Target: SgcJ/EcaC family oxidoreductase from Streptomyces phaeochromogenes

Target sequence: MGSAGSALPQLKRLIQRQADAWNRGDGTAFANTYAEDAEFITFDGTHLRGRPEMARNFQIYFDHYTKGTRLVFTKVPVTLRYPTPTTAVMITNGCVANPGEPECRPDSHSVQTYVAAHRERGWELVSFQNTRVQNLLPPPRT

Starting binder sequence: MSLREKFAEALSEMEEEDLEEIEKEARERLEAGEDYVEPGEDLQWISADVGDPDYNVPFTAKELLELLKKIRS

Folding the sequences together gives this model.
Amino acid sequence: MGSAGSALPQLKRLIQRQADAWNRGDGTAFANTYAEDAEFITFDGTHLRGRPEMARNFQIYFDHYTKGTRLVFTKVPVTLRYPTPTTAVMITNGCVANPGEPECRPDSHSVQTYVAAHRERGWELVSFQNTRVQNLLPPPRT
Amino acid sequence: MSLREKFAEALSEMEEEDLEEIEKEARERLEAGEDYVEPGEDLQWISADVGDPDYNVPFTAKELLELLKKIRS
Repeated sequence: MGSAGSALPQLKRLIQRQADAWNRGDGTAFANTYAEDAEFITFDGTHLRGRPEMARNFQIYFDHYTKGTRLVFTKVPVTLRYPTPTTAVMITNGCVANPGEPECRPDSHSVQTYVAAHRERGWELVSFQNTRVQNLLPPPRT
Repeated sequence: MSLREKFAEALSEMEEEDLEEIEKEARERLEAGEDYVEPGEDLQWISADVGDPDYNVPFTAKELLELLKKIRS
């Protein structure tokens, strides 16, 4: 049976594996949660293309900037949509907590967009983009 | 299809590990003397899948346990 109908548990597992890889600082494991040909855009606009480039850059990032931190999802997912039976778009909210701290770093709150595709081996993450939350505009009136 | 029907369908497609976590959450609510379920991560995933941005769970804890019994049998 189905492609889209089984997406939810597979996407959930991919997100869990990604957080686990982050939390232990493993760049290869983090990159392996993405498709071989995936496109990854960091919060600052750095564009990583493909698993080998992602693995190298994630490992540098984990070693020098995020060692010991925890990836925290505050809303997972906010949005889950299937534009086609083999395509999923997912929005999540997250942040990063420093070692030993229960709360996230104040300026780390962010919104993620993931695109996933159903392929021969199942659902895979094929695109990602991260946006940091900024309060540059007034809240909408109610 | 109603929200309850969509939710039950999505629940039926979850992996066993996820169903075990959902069952644990529902039992914890009943043990606390409450019949509603505050959605943990697994239930939040299901609510989002069915298009409910507020993460409402359209079943009581007891109803969830009954559904899980049928799904896991």

The complexes described here are computer models, and every binding outcome is predicted from them rather than measured.

## Variant 1: E15I/W45D

The binder's Glu15, in a loop, touches target Pro9 and forms a salt bridge with target Arg13. Trp45, on binder helix 3, lies against the target's Leu8, Leu11, Lys12, Ile15, Val76, Pro77, Leu80 and Met90.

Predicted affinity falls relative to the starting design, which remains the parent sequence. No reliable binding mode emerges. Putting a small, charged aspartate against a mostly hydrophobic patch is probably costly, though the lost salt bridge may also matter.

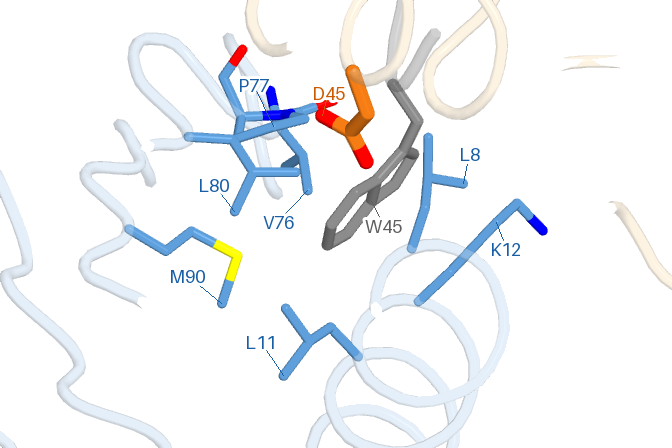
W45D overlaid on the parent's pose near target Leu8, Leu11, Val76 and Met90, with the old side chain gray, the new one orange and target residues blue. These views use one predicted model apiece and draw its polar contacts as dashes; the text goes by what most predictions agree on, which may be fewer bonds.

## Variant 2: E13D/Y55V

Glu13, on binder helix 1, only grazes target Gly5, Ser6 and Pro9. The binder's Tyr55, in a loop, hydrogen-bonds to the backbone of target Pro77.

The pair lowers predicted affinity and is dropped. The model cannot place this binder with certainty. Valine lacks tyrosine's reach and hydroxyl group, making it the likelier culprit, but the substitutions are not tested separately.

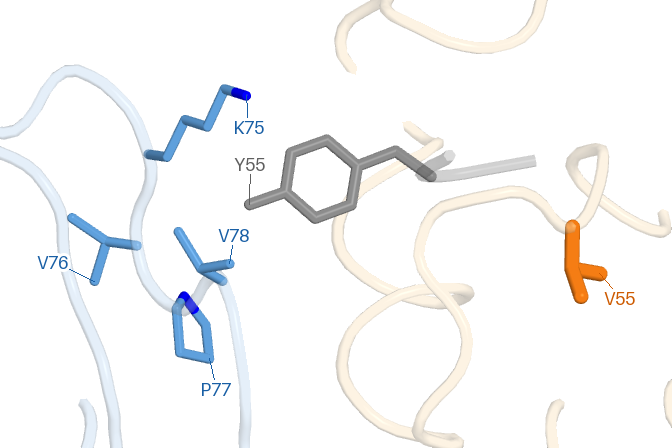
Y55V overlaid on the parent's pose, beside target Lys75, Val76, Pro77 and Val78.

## Variant 3: W45M

Only the binder's Trp45 changes, in the patch around target Leu11, Ile15, Val76 and Met90.

Predicted affinity falls, and no dependable pose is found. Methionine is nonpolar but slim and flexible, so hydrophobicity alone seems insufficient here: the patch probably favors a rigid ring. The parent sequence keeps Trp45.

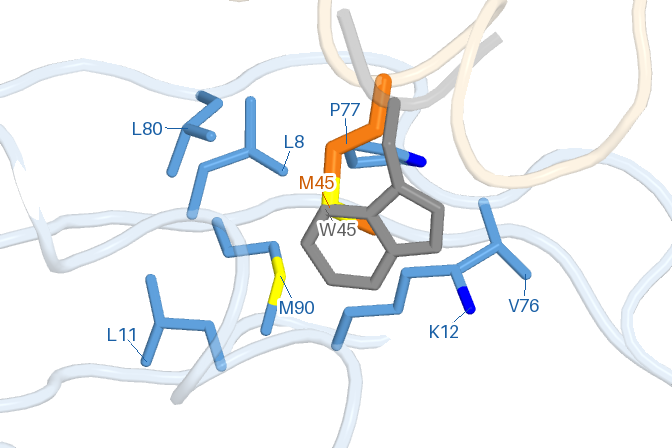
W45M overlaid on the parent's pose, among target Leu8, Leu11, Val76, Pro77 and Met90.

## Variant 4: E13F/E41K

Both binder glutamates are peripheral. Glu13 skims target Gly5, Ser6 and Pro9, while Glu41, on helix 3, brushes target Val76.

With these substitutions predicted affinity falls, so neither is kept. The binder's placement is uncertain. Lys41 might be repelled by the nearby target Lys12, but the effect of Phe13 cannot be separated from that.

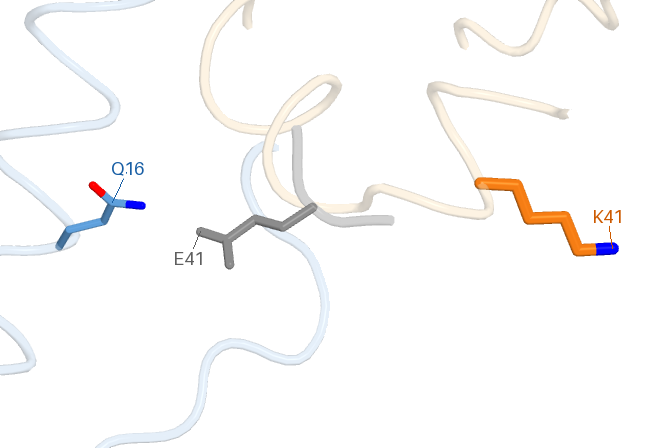
E41K overlaid on the parent's pose, near target Gln16.

## Variant 5: E13R/D42N/D49E

Besides the peripheral Glu13, this changes two residues on binder helix 3. Asp42 contacts target Lys12 and forms a salt bridge with it. Asp49 rests against target Leu8, Leu80 and Tyr82, hydrogen-bonding to the tyrosine.

Predicted affinity rises, and this becomes the parent sequence. The binder's new Arg13 reaches target Gly5, Asn42 trades the salt bridge for a hydrogen bond to target Lys12, and Glu49 keeps the aspartate's partners. Glutamate's extra methylene may suit the two leucines, but no single substitution can be credited.

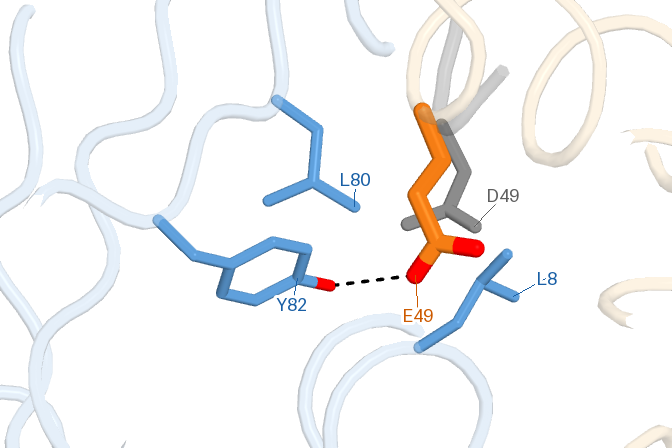
D49E beside target Leu8, Leu80 and Tyr82.

## Variant 6: E41L/W45F

The binder's Glu41 now makes only glancing contact with target Lys12. Its Trp45 covers the hydrophobic patch and hydrogen-bonds to the backbone of target Val76.

The result is a rise in predicted affinity, and both substitutions carry forward. Leu41 settles against target Lys12, Gln16 and Val76. Phe45 gives up the hydrogen bond and target Leu80 but holds the rest of the patch. Target Lys12 also gains a salt bridge from binder Glu21 and contact with binder Asn42. Plausibly, leucine extends the nonpolar surface while the smaller ring lets the helix sit more snugly.

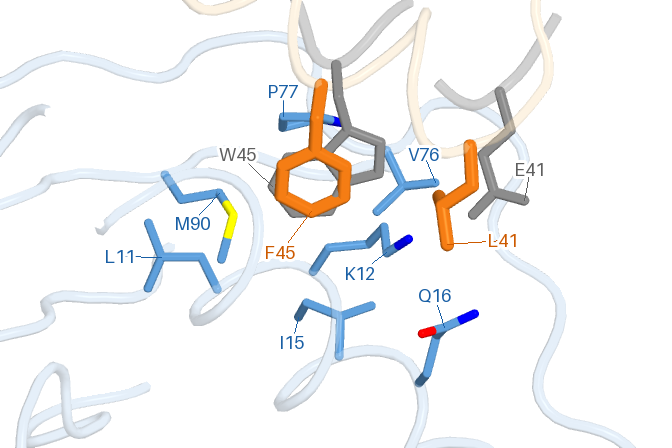
W45F and E41L with target Leu11, Lys12, Ile15, Gln16, Val76 and Met90.

## Variant 7: E15Y

The binder's Glu15 still touches target Pro9 and pairs with the charge of target Arg13.

Predicted affinity rises, so Tyr15 joins the parent sequence. Its ring lies against target Pro9 and Arg13. Aromatic faces pair well with both proline and arginine, which may more than repay the lost salt bridge. Elsewhere, binder Met14 picks up target Pro9, binder Ala48 picks up target Thr79, and binder Gln44 hydrogen-bonds to the target Val76 backbone, while binder Phe45 loses target Leu8.

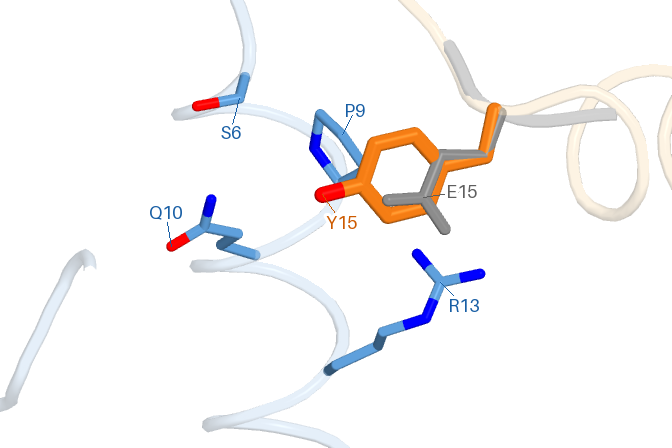
E15Y beside target Ser6, Pro9, Gln10 and Arg13.

## Variant 8: Q44F/F45W

On binder helix 3, Gln44 hydrogen-bonds to the backbone of target Val76. The adjacent Phe45 contacts target Leu11, Lys12, Ile15, Val76, Pro77 and Met90.

Here predicted affinity falls sharply, and the parent sequence stands. The model settles on no trustworthy complex. A phenylalanine side chain cannot make glutamine's hydrogen bond, and enlarging both neighbors may crowd the interface.

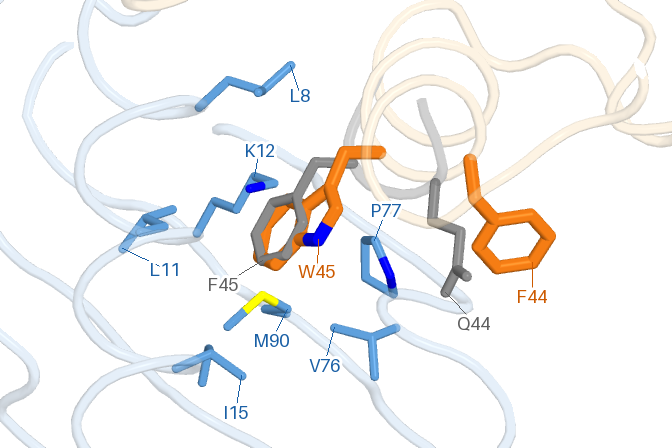
F45W and Q44F with target Leu8, Leu11, Ile15, Val76, Pro77 and Met90.

## Variant 9: D18A/Y55W

Asp18, on binder helix 2, forms salt bridges with target Lys12 and Arg13. Binder Tyr55 lies along target Lys75, Pro77 and Val78, hydrogen-bonding to the backbone of the latter two.

A large fall in predicted affinity rules this variant out. No clear pose remains. Alanine removes a carboxylate well placed between positive charges, and tryptophan may fit the tyrosine's site poorly; either could contribute.

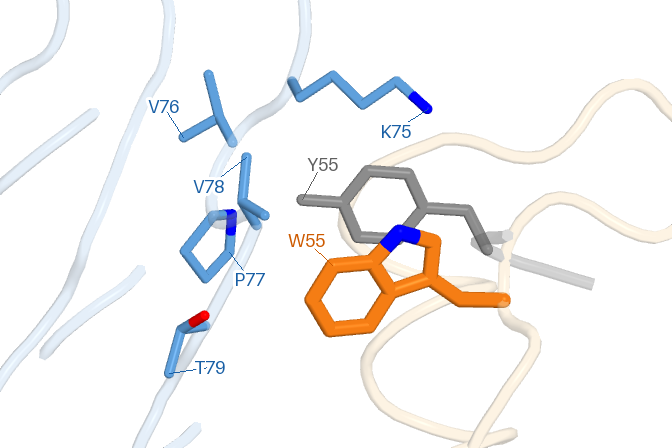
Y55W overlaid on the parent's pose, along target Lys75 through Thr79.

## Variant 10: F45W

This restores the binder's original tryptophan and changes nothing else. The outgoing Phe45 sits among target Leu11, Lys12, Ile15, Val76, Pro77 and Met90.

Predicted affinity falls steeply, so Phe45 stays. Trp45 retains the phenylalanine's partners and adds target Leu80, so its own contacts do not explain the result.

The surroundings shift, however. Binder Glu21 and Leu41 lose target Lys12, and binder Met14 moves from target Pro9 to Lys12. Binder Arg13 gains a hydrogen bond to the target Gly5 backbone, and binder Glu17 meets target Arg13. The larger ring may displace its neighbors from a better arrangement. In this background, phenylalanine is the preferred ring.

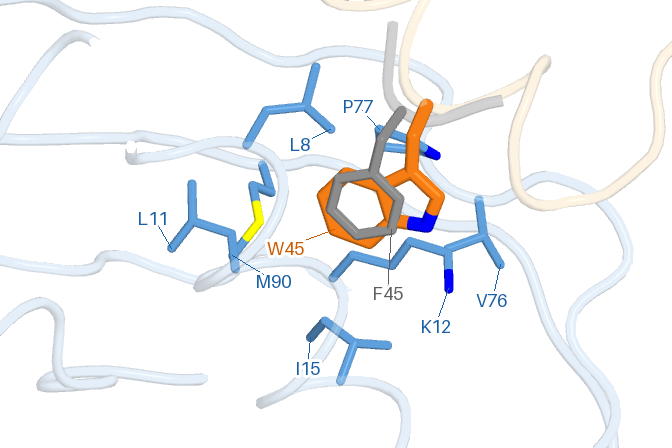
F45W among target Leu8, Leu11, Lys12, Ile15, Val76, Pro77 and Met90.

## Variant 11: D18S/F45S

Serines replace the binder's Asp18, which bridges target Lys12 and Arg13, and its Phe45, which fills the hydrophobic patch.

Predicted affinity falls a long way, and the variant is discarded. The binder has no well-defined position. A small polar side chain supplies neither the charge nor the nonpolar bulk, so both sites probably suffer.

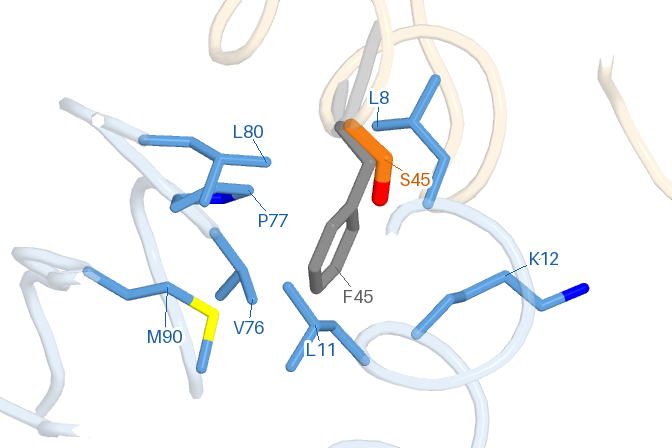
F45S overlaid on the parent's pose, near target Leu8, Leu11, Val76 and Met90.

## Variant 12: M14Q/A48G/Y55F

The binder's loop residue Met14 touches target Leu8 and Pro9, and Ala48 on helix 3 touches target Pro77 and Thr79. Binder Tyr55 contacts target Lys75, Pro77 and Val78, with hydrogen bonds to the target backbone.

Together these lower predicted affinity greatly, and none is kept. The modeled placement is unreliable. Each has a possible cost: glutamine is polar, glycine removes a methyl group and loosens helices, and phenylalanine lacks the hydroxyl.

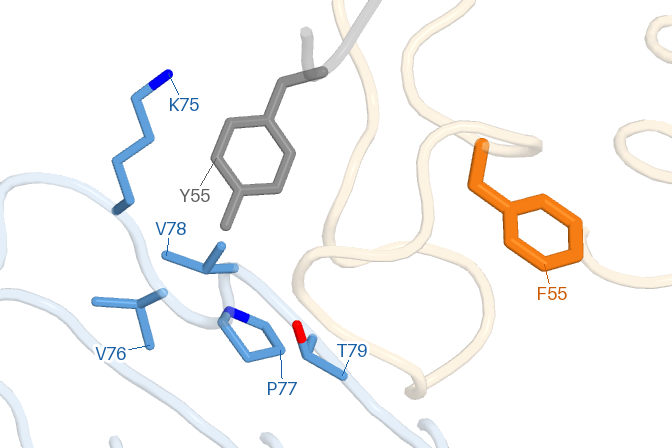
Y55F overlaid on the parent's pose, beside target Lys75, Pro77 and Val78.

## Variant 13: N42P/I46V/E49L

All three sit on binder helix 3. Asn42 hydrogen-bonds to target Lys12, Ile46 grazes target Leu8, and Glu49 contacts target Leu8 and Leu80 while hydrogen-bonding to target Tyr82.

The fall in predicted affinity is large, leaving the parent sequence unchanged. No credible pose is obtained. Proline may distort the helix that presents Phe45, and leucine cannot hydrogen-bond to the tyrosine.

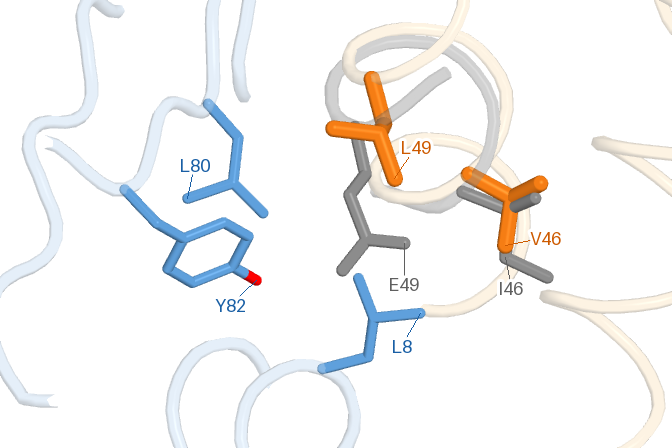
E49L and I46V overlaid on the parent's pose, near target Leu8, Leu80 and Tyr82.

## Variant 14: D18Y/F45Y/E49D

This alters the binder's Asp18, paired with target Lys12 and Arg13, its Phe45 in the hydrophobic patch, and its Glu49 beside target Leu8, Leu80 and Tyr82.

Predicted affinity falls heavily, and the variant is set aside without a convincing pose. Tyr18 cannot form the salt bridges, and Tyr45 may bury a hydroxyl among nonpolar groups. Asp49 reached the same partners as glutamate in the starting design, so it seems the least disruptive change.

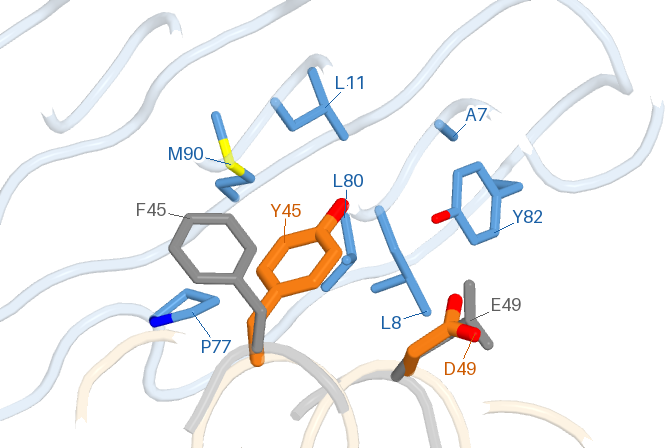
F45Y and E49D overlaid on the parent's pose, with target Leu8, Leu11, Leu80, Tyr82 and Met90.

## Variant 15: R13E/Y15E/L41F

Two binder positions revert to glutamate: Arg13, which touches target Gly5, and Tyr15, which lies on target Pro9 and Arg13. Binder Leu41 contacts target Lys12, Gln16 and Val76.

The combination makes predicted affinity fall sharply and is not retained. Its binding mode is unresolved. Undoing the gain from Tyr15 probably contributes, and phenylalanine may be too broad for position 41.

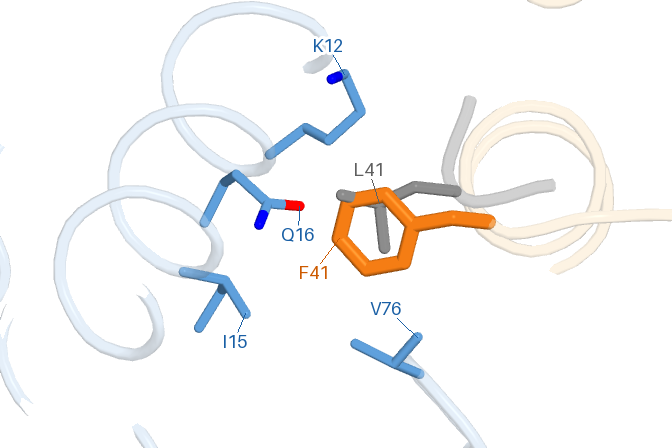
L41F beside target Lys12, Ile15, Gln16 and Val76.

## Variant 16: L41F/A48L

Both helix 3 side chains grow. The binder's Leu41 sits against target Lys12, Gln16 and Val76, and its Ala48 against target Pro77 and Thr79.

Predicted affinity falls far below that of the parent sequence, which is kept. The model finds no secure fit. These positions flank Phe45 on the same helix face, so extra bulk at either might lift the ring away from its patch.

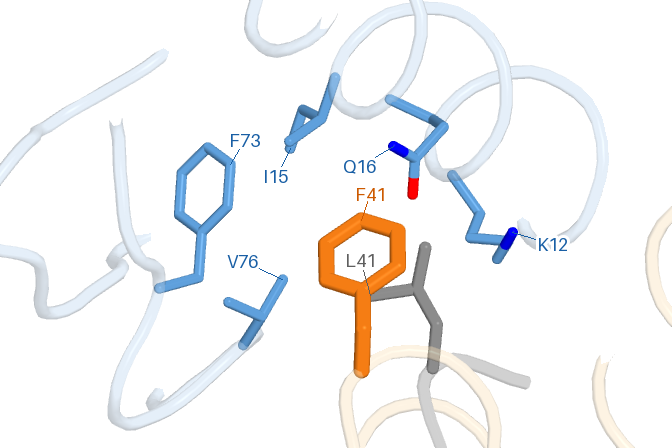
L41F with target Lys12, Ile15, Gln16, Phe73 and Val76.

## Variant 17: A48V/Y55W

The binder's Ala48 touches target Pro77 and Thr79. Its Tyr55 contacts target Lys75, Pro77 and Val78 and hydrogen-bonds to the Pro77 and Val78 backbone.

Predicted affinity falls, and neither substitution is adopted. Val48 keeps alanine's partners. Trp55 lies against target Lys75 and Val76, retaining the Pro77 hydrogen bond but losing target Val78. Binder Gln44 loses its hydrogen bond, although binder Phe45 regains target Leu8 and the binder Pro53 backbone bonds to target Lys75.

Tryptophan probably matches this stretch less well than tyrosine, though valine may share the cost. The milder fall than in variant 9 also suggests that losing Asp18 mattered there.

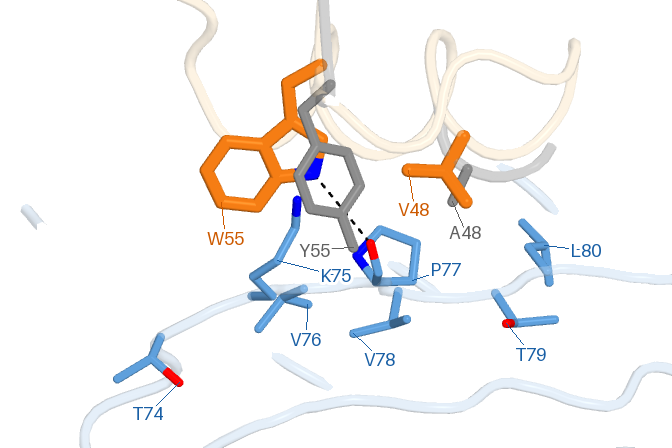
Y55W and A48V along target Thr74 through Leu80.

## Variant 18: Q44E/E49G

The binder's Gln44 hydrogen-bonds to the backbone of target Val76. Its Glu49 contacts target Leu8, Leu80 and Tyr82, with a hydrogen bond to the last.

A steep fall in predicted affinity follows, so the parent sequence holds. The complex cannot be modeled with confidence. Glutamate lacks glutamine's hydrogen-bond donor, while glycine removes the side-chain contacts at position 49 and may fray the helix.

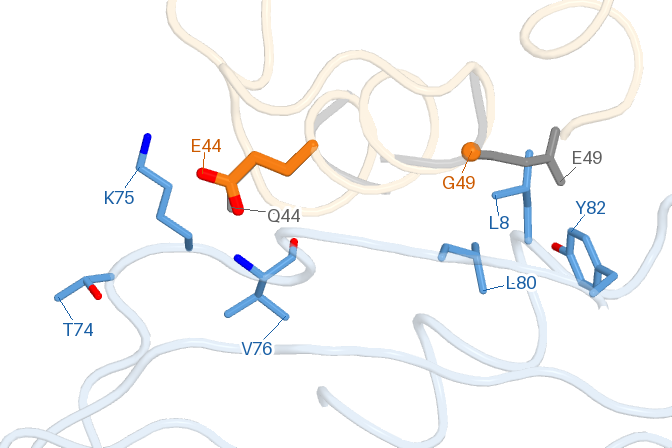
E49G and Q44E overlaid on the parent's pose, near target Leu8, Val76, Leu80 and Tyr82.

## Variant 19: E20D/R29A

Glu20 and Arg29 are on binder helix 2, and neither makes a consistent contact with the target.

Predicted affinity rises, and both substitutions are kept. The new residues also lack persistent target contacts, so direct interactions do not explain the gain.

Elsewhere, binder Phe45 regains target Leu8, while binder Pro53 touches target Val78 and hydrogen-bonds through its backbone to target Lys75. Binder Gln44 loses its bond to target Val76, binder Tyr55 its bond to target Val78, and binder Ala48 its contact with target Thr79. A subtle change in the binder's shape is one possibility.

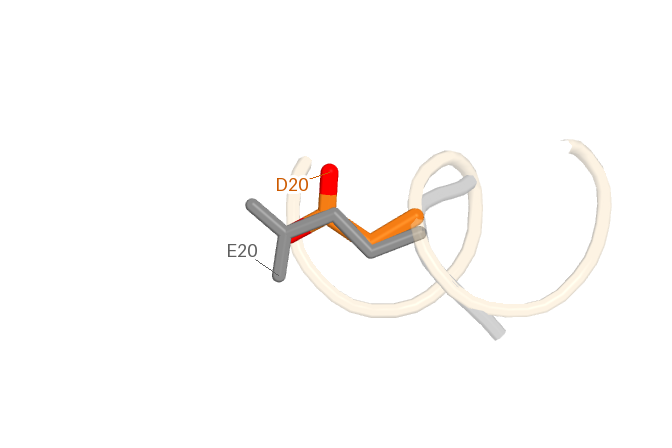
E20D, with no target residue close enough to be drawn.

## The resulting design

Variant 19 is the best overall, carrying E13R/E15Y/E20D/R29A/E41L/D42N/W45F/D49E. Its predicted affinity is far above the starting design's, and its interface is modeled with confidence.

Final binder sequence: MSLREKFAEALSRMYEEDLDEIEKEAREALEAGEDYVEPGLNLQFISAEVGDPDYNVPFTAKELLELLKKIRS

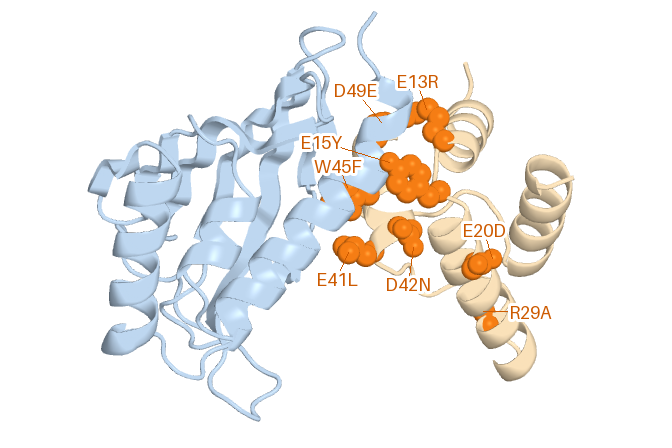
The whole final complex, with the target pale blue, the binder pale orange and side chains that differ from the start as orange spheres.

## What the target wants

The predictions favor a compact aromatic ring at binder position 45, covering target Leu8, Leu11, Lys12, Ile15, Val76, Pro77 and Met90. Single substitutions place phenylalanine above tryptophan and, in the starting background, tryptophan above methionine. The favored flanking residues are modest in size: binder Leu41 against target Lys12, Gln16 and Val76, and binder Ala48 against target Pro77.

Around target Lys12 and Arg13, the models favor acidic and polar partners. Binder Asp18 forms salt bridges with both, Glu17 and Glu21 add charge pairing, and Asn42 supplies a hydrogen bond. Binder position 15 does better with tyrosine than glutamate, lying on target Pro9 and Arg13 and hydrogen-bonding to target Gln10. Next to it, binder Met14 covers target Leu8 and Pro9.

The edges favor side chains that combine packing with hydrogen bonding. Binder Glu49 meets target Leu8, Leu80 and Tyr82. Binder Tyr55 contacts target Lys75 and Pro77 and bonds to the Val76 and Pro77 backbone, while binder Pro53 and Asp54 also engage target Lys75.

The predictions disfavor polar residues at binder position 45, extra bulk at 41 or 48, loss of the charge at 18, replacement of Tyr55, and proline or glycine in helix 3. These warnings come from combined substitutions, so they are less certain than the preferences for Phe45 and Tyr15.